Mutating a minibinder against a Nocardia FeoA-like protein

The target is a ferrous iron transporter FeoA-like domain-containing protein from Nocardia.

Target sequence: MSSLIDSKPGENFRIGQIRLLGRQRRRLLEMGLIPGAPVSVATVGVCGGRILRLGEARIAVDAATARAIDVARDFAHE

Starting minibinder: MKYKNVEVKMEPDGDNKLYKLKYEYKGKTYKATVYYIVKEKRVSFAYAILLKGKIKEKDDKVIDSFLAEIVKKKN

Predicted complex (target, then binder):
């Protein structure tokens, strides 16, 4: 399972495990960044974070948060 | 980039802070939520949606610039 911190602009994948705890985790899940969610990477932030396309929304995560989020690339689907 | 009609509300979330923003840019209204981790003095994430219409590829730059500016200011 790769980490979100390793993702590049234009990539598409599904969110995997979110290795965060407590209120930070709950709020992130509430925003729709849940395991299985399909996202694409819009850009890499100035400090190494990521800006993702998530449905009709955009979500920026900083580098530390991105390191705690796994991603899954599904090669069985086109 | 200049944003109009910026509204900002801060709500505590346990030991952290949740900022809710509503702003207008070029006739479009956006809503954003920013999660600040006080102990670590950093923004964990910032979420934004377009309240009117759908986000199109050209809107990415506006939203991305706003989110990047928020993250830079808080970190």
């Amino acid at each position: 399972m790769s980490s979100l911190i390793d993702s590049k602009p234009g990539e598409n994948f599904r969110i995997g495990q979110i290795r965060l705890l407590g209120r930070q985790r709950r709020r992130l899940l509430e925003m729709g960044l849940i395991p299985g969610a399909p996202v694409s990477v819009a850009t890499v932030g100035v400090c190494g974070g990521r800006i993702l396309r998530l449905g009709e929304a955009r979500i920026a995560v900083d580098a530390a948060t991105a390191r705690a989020i796994d991603v899954a690339r599904d090669f069985a689907h086109e | 980039m200049k944003y109009k009609n910026v509204e900002v509300k801060m709500e505590p979330d346990g030991d952290n802070k949740l900022y809710k923003l509503k702003y207008e840019y070029k006739g479009k209204t956006y809503k954003a939520t920013v999660y600040y981790i006080v102990k670590e003095k950093r923004v964990s994430f910032a979420y934004a949606i377009l309240l009117k219409g759908k986000i199109k590829e050209k809107d990415d730059k506006v939203i991305d610039s706003f989110l990047a500016e928020i993250v830079k200011k808080k970190n």

All structures and binding effects here are computed predictions, which only experiments could confirm.

Does the Y35N, F45W, Y47L variant show enhanced affinity over the starting design, our first template? The binder's Tyr35 touches target Gln24 and Arg27, Phe45 sits against Arg27, Leu28, Met31, Ile59 and Val61, and Tyr47 meets Met31 and Ala57. No, predicted affinity is greatly diminished. Asn35 makes no lasting contact, Trp45 loses Ile59, and Leu47 trades Ala57 for Ile59. The original rings probably fit better, though no single mutation can be blamed.

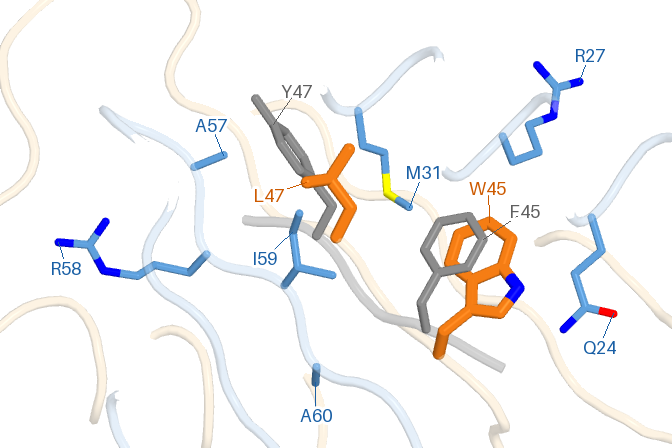
F45W and Y47L near target Arg27, Met31 and Ile59, with old side chains gray, new ones orange and target residues blue. Here and below, any dashes link polar atoms that lie close in one sampled model; a bond that most other predictions lack is treated as absent in the text.

Is the S44I version a better binder? The binder's Ser44 hydrogen-bonds to target Gln24 and Thr65 and pairs its backbone with Asp62. No, it is predicted to be poorer. Ile44 keeps the pairing and rests against Gln24 and Asp62, but on this template that apparently fails to repay the lost hydrogen bonds.

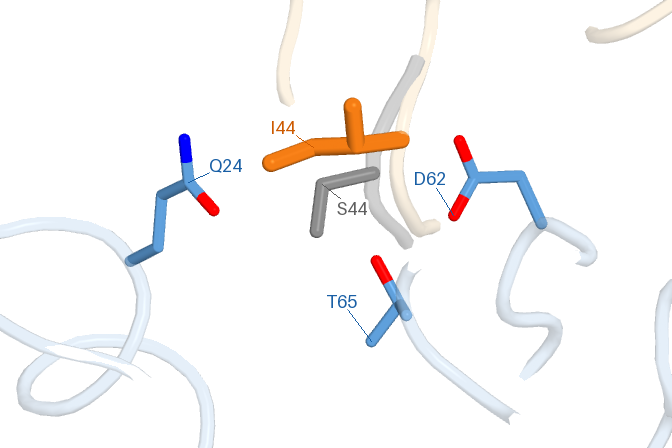
S44I beside target Gln24, Asp62 and Thr65.

Asp60, on the binder's helix, forms salt bridges with target Arg53 and Arg58. Does the D60E variant bind more tightly? No, modelled binding is much weaker, and the binder cannot be placed reliably. The charge is unchanged, so the extra length may be awkward in these surroundings, but there are no contacts to confirm that.

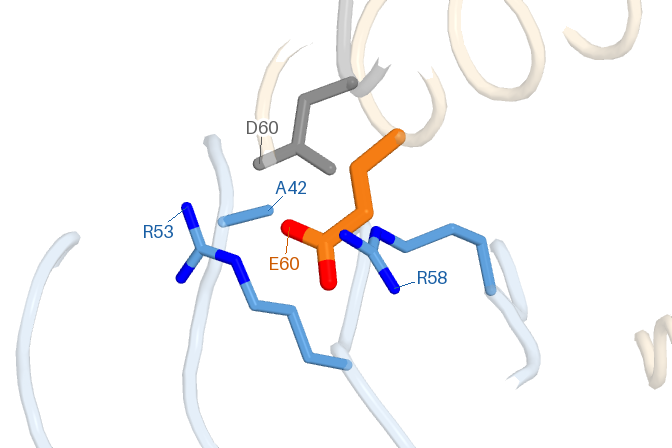
D60E laid onto the template's pose, near target Arg53 and Arg58.

Does Y35L cost us any binding? It replaces only the binder ring lying against target Gln24 and Arg27. Yes, the predicted loss is large, and no dependable pose emerges. Both candidates lacking Tyr35 fare badly, suggesting that these long polar target side chains favor a broad aromatic face.

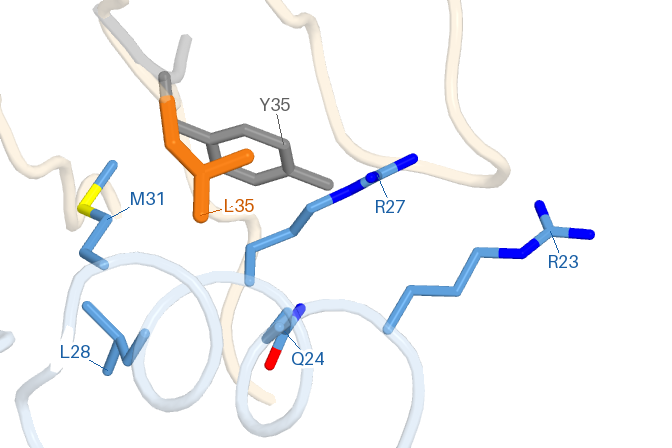
Y35L near target Arg23, Gln24 and Arg27.

The binder's Thr33 only grazes target Met31. Does T33R reduce binding? Yes, it sharply reduces predicted binding and leaves the pose uncertain. A long, positive side chain may be unwelcome so near the target's Arg27.

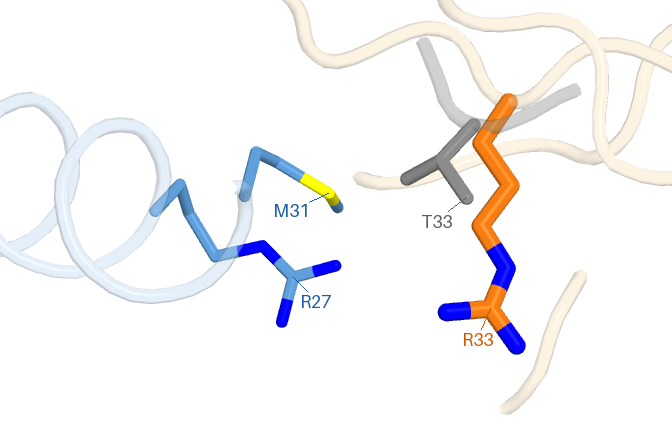
T33R near target Arg27 and Met31.

Does D64E enhance affinity? Asp64, on the binder's helix, rests against target Thr43 and Ile51. Yes, computed affinity is enhanced, and this candidate becomes the template. Glu64 touches target Ala42 and Ile51 and forms a salt bridge with Arg53, probably because the added carbon brings its charge within reach.

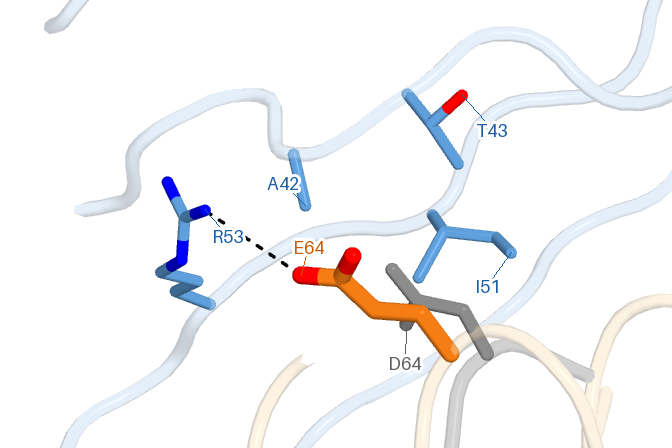
D64E among target Ala42, Thr43, Ile51 and Arg53.

Does S44Q, replacing the binder serine bonded to target Gln24 and Thr65, make a better binder? No, it is predicted to be on par, so Ser44 stays. Gln44 hydrogen-bonds to the Gln24 backbone and touches target Leu28 and Thr65. Lost packing by binder Asp13 and Tyr35 may cancel any benefit.

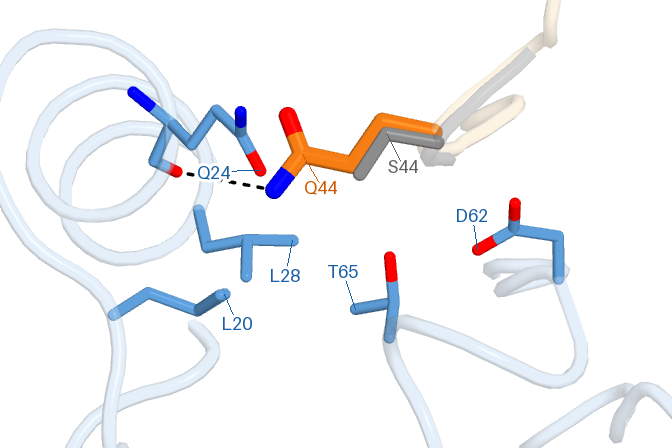
S44Q beside target Gln24, Leu28 and Thr65.

The binder's Ile63 leans on target Arg58. Does the I63E variant bind more tightly? No, binding is expected to be weaker. Glu63 finds no stable partner, so the mutation seems to give up packing without earning a salt bridge. A nearby opposite charge does not guarantee one.

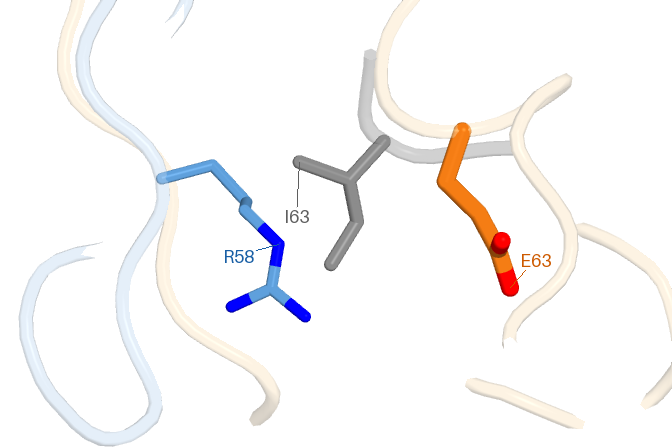
I63E beside target Arg58.

Does F45L cost us anything? In this template, binder Phe45 nestles among target Arg27, Leu28, Met31 and Val61. Yes, predicted binding drops. Leu45 keeps only Leu28 and Met31, and is probably too small to fill this largely hydrophobic patch.

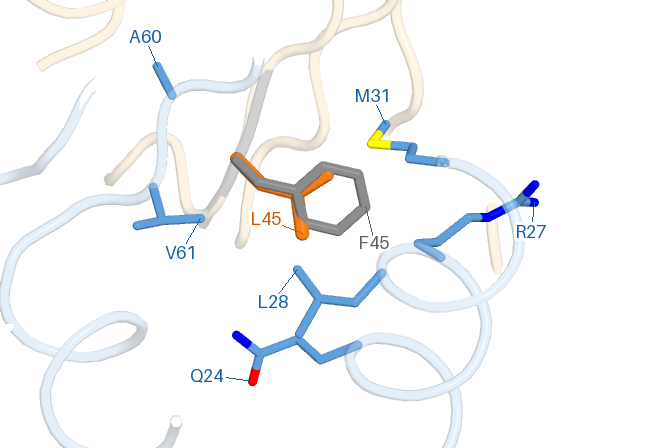
F45L among target Arg27, Leu28, Met31 and Val61.

The binder's Ala48 pairs backbone to backbone with target Arg58. Does A48I reduce binding? No, modelled binding holds, though without a gain the template keeps alanine. Ile48 preserves the pairing and adds packing against Arg58, perhaps offset by binder Glu64 losing target Ala42 and Arg53.

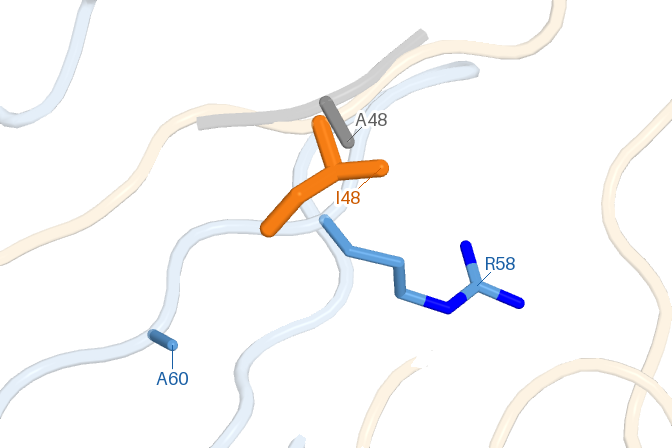
A48I beside target Arg58 and Ala60.

Does D60E enhance affinity now that the template carries Glu64? Binder Asp60 still bridges target Arg53 and Arg58. Yes, predicted affinity is enhanced, and the mutation joins the template. Glu60 and Glu64 both form salt bridges with Arg58, giving up Arg53. Only position 64 distinguishes this candidate from the earlier D60E, so the value of the longer side chain appears to depend on its neighbor one helical turn away.

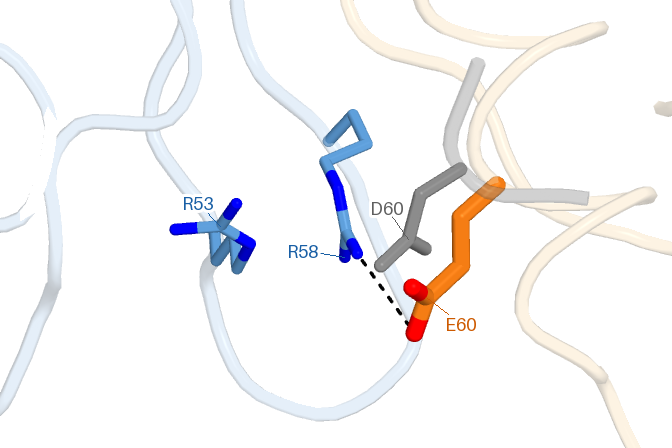
D60E beside target Arg53 and Arg58.

Is the I37V, R42Y, A68M version a better binder? Binder Ile37 touches target Gln24, Arg42 makes a salt bridge to Asp62 and a hydrogen bond to Thr65, and Ala68 just brushes Ile51. No, it is predicted to be far poorer. The pose shifts, and while Val37 keeps Gln24, neither Tyr42 nor Met68 holds a contact. Losing the salt bridge is a plausible cause, but it is not tested alone.

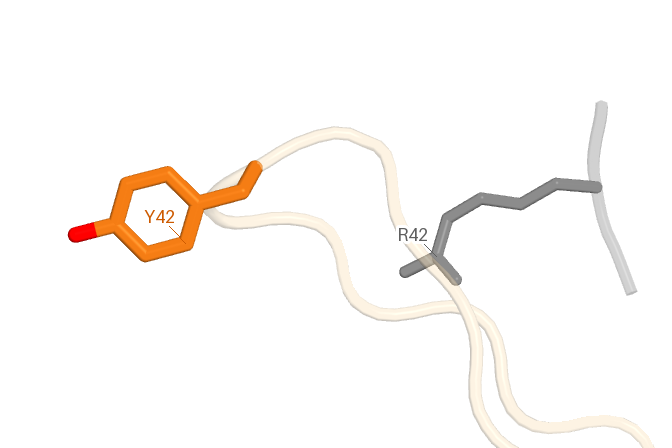
R42Y with the old binder laid onto the new pose and no target residue close enough to draw.

Does the S44I, I49E, E64L variant bind more tightly? Binder Ser44 bonds to target Gln24 and Thr65, Ile49 touches Glu56 and Ala57, and Glu64 bridges to Arg58. Yes, it is computed to bind more tightly and becomes the template. Ile44 retains Gln24 packing and the backbone pairing, Glu49 keeps Ala57, and Leu64 lies against target Ile51, Arg58 and Ala60. That added nonpolar packing may outweigh the lost polar bonds, but the credit cannot be divided, and S44I alone hurt an earlier template.

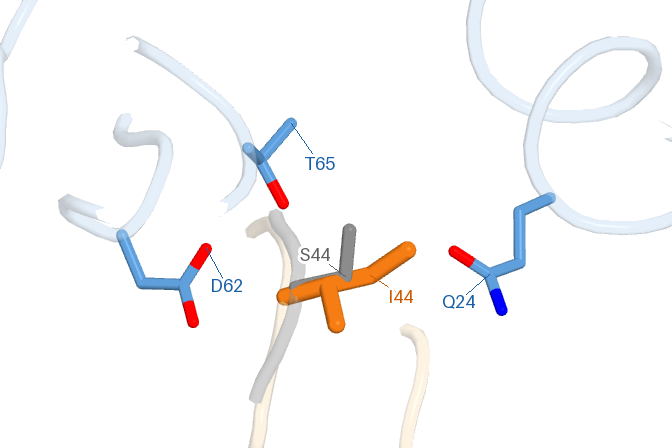
S44I beside target Gln24, Asp62 and Thr65.

Do M1P, K26D and K74A cost us any binding? The binder's loop residues Met1 and Lys26 and its helical Lys74 have no regular target partner. No cost is predicted, but no gain either, so the template stays. The replacements also sit off the interface, which likely explains the tie.

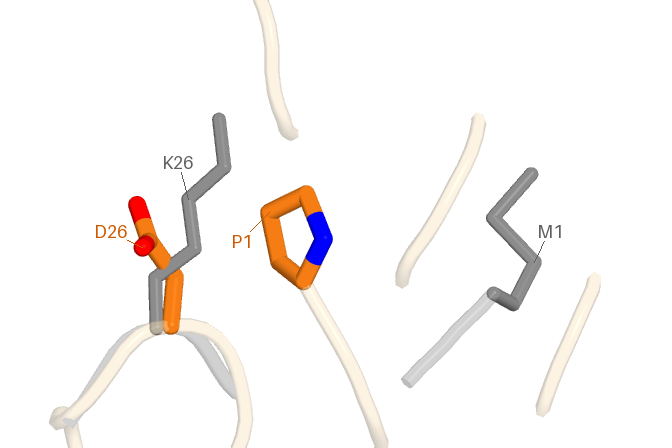
M1P and K26D with the old binder laid onto the new pose and no target residue near enough to show.

Do T33I, R42K and K73A reduce binding? Binder Thr33 now rests on target Met31, Arg42 bridges to Asp62, and Lys73 has no consistent contact. Yes, predicted binding falls steeply. The pose shifts and none of the new residues engages the target. Lysine may be a poor substitute for arginine's forked, hydrogen-bonding tip, though the other mutations could also be responsible.

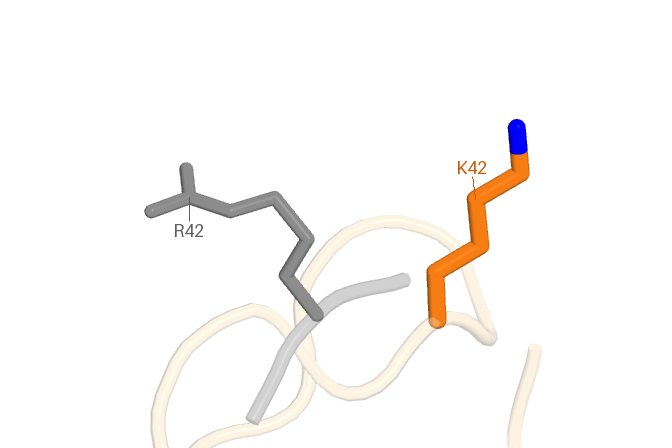
R42K with the old binder laid onto the new pose and no target residue within drawing range.

Does the I44L, K56E, I63V variant show enhanced affinity? Binder Ile44 touches target Gln24 and pairs with the Asp62 backbone, while Lys56 and, by now, Ile63 lack firm contacts. No, expected affinity is comparable, and the template stays. Leu44 adds target Thr65, Glu56 and Val63 remain unengaged, and binder Tyr35 and Phe45 lose some packing, apparently an even trade.

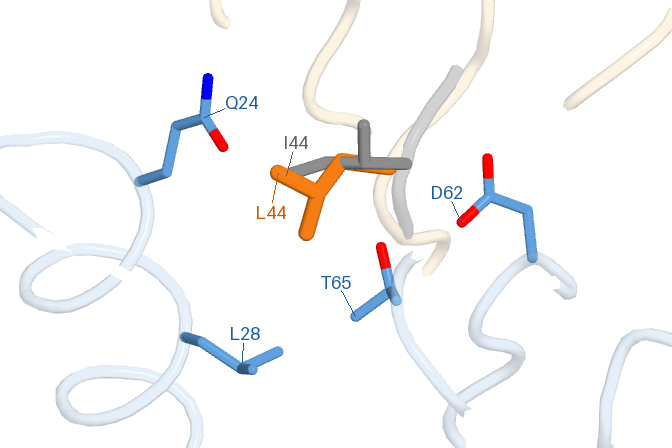
I44L near target Gln24, Asp62 and Thr65.

The best design therefore carries S44I, I49E, D60E and D64L. It is predicted to bind far better than the start, with a confidently modelled interface.

Final sequence: MKYKNVEVKMEPDGDNKLYKLKYEYKGKTYKATVYYIVKEKRVIFAYAELLKGKIKEKDEKVILSFLAEIVKKKN

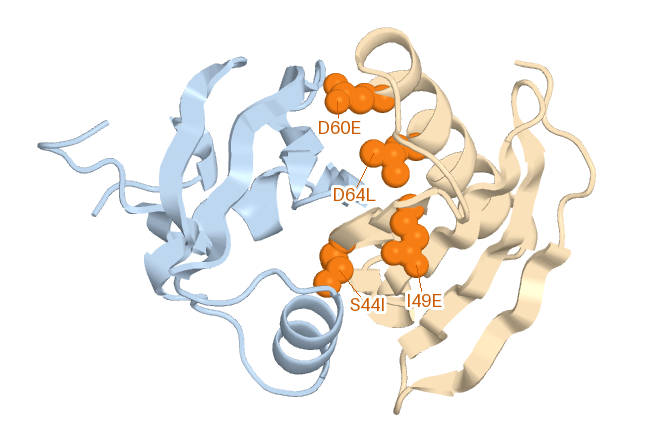
The final complex, with the target pale blue, the binder pale orange and side chains that differ from the start as orange spheres.

The predictions favor a binder strand whose backbone at positions 44, 46 and 48 pairs with target Asp62, Ala60 and Arg58. Side chains at 44 and 48 have some freedom, depending on the template. Around that strand they favor aromatic rings: Tyr35 against target Gln24 and Arg27, Phe45 in the patch around Leu28 and Met31, and Tyr47, never tested alone, beside it.

Charge matching also appears useful, with binder Asp13 facing target Arg23 and Arg27, binder Arg42 facing Asp62, and an acid at 60 facing Arg53 and Arg58. Positions 60 and 64 are best chosen together, and the top prediction combines glutamate at 60 with leucine at 64. The predictions argue against shrinking the binder's Tyr35 or Phe45, placing arginine at 33 or glutamate at 63, and, less certainly, replacing Arg42.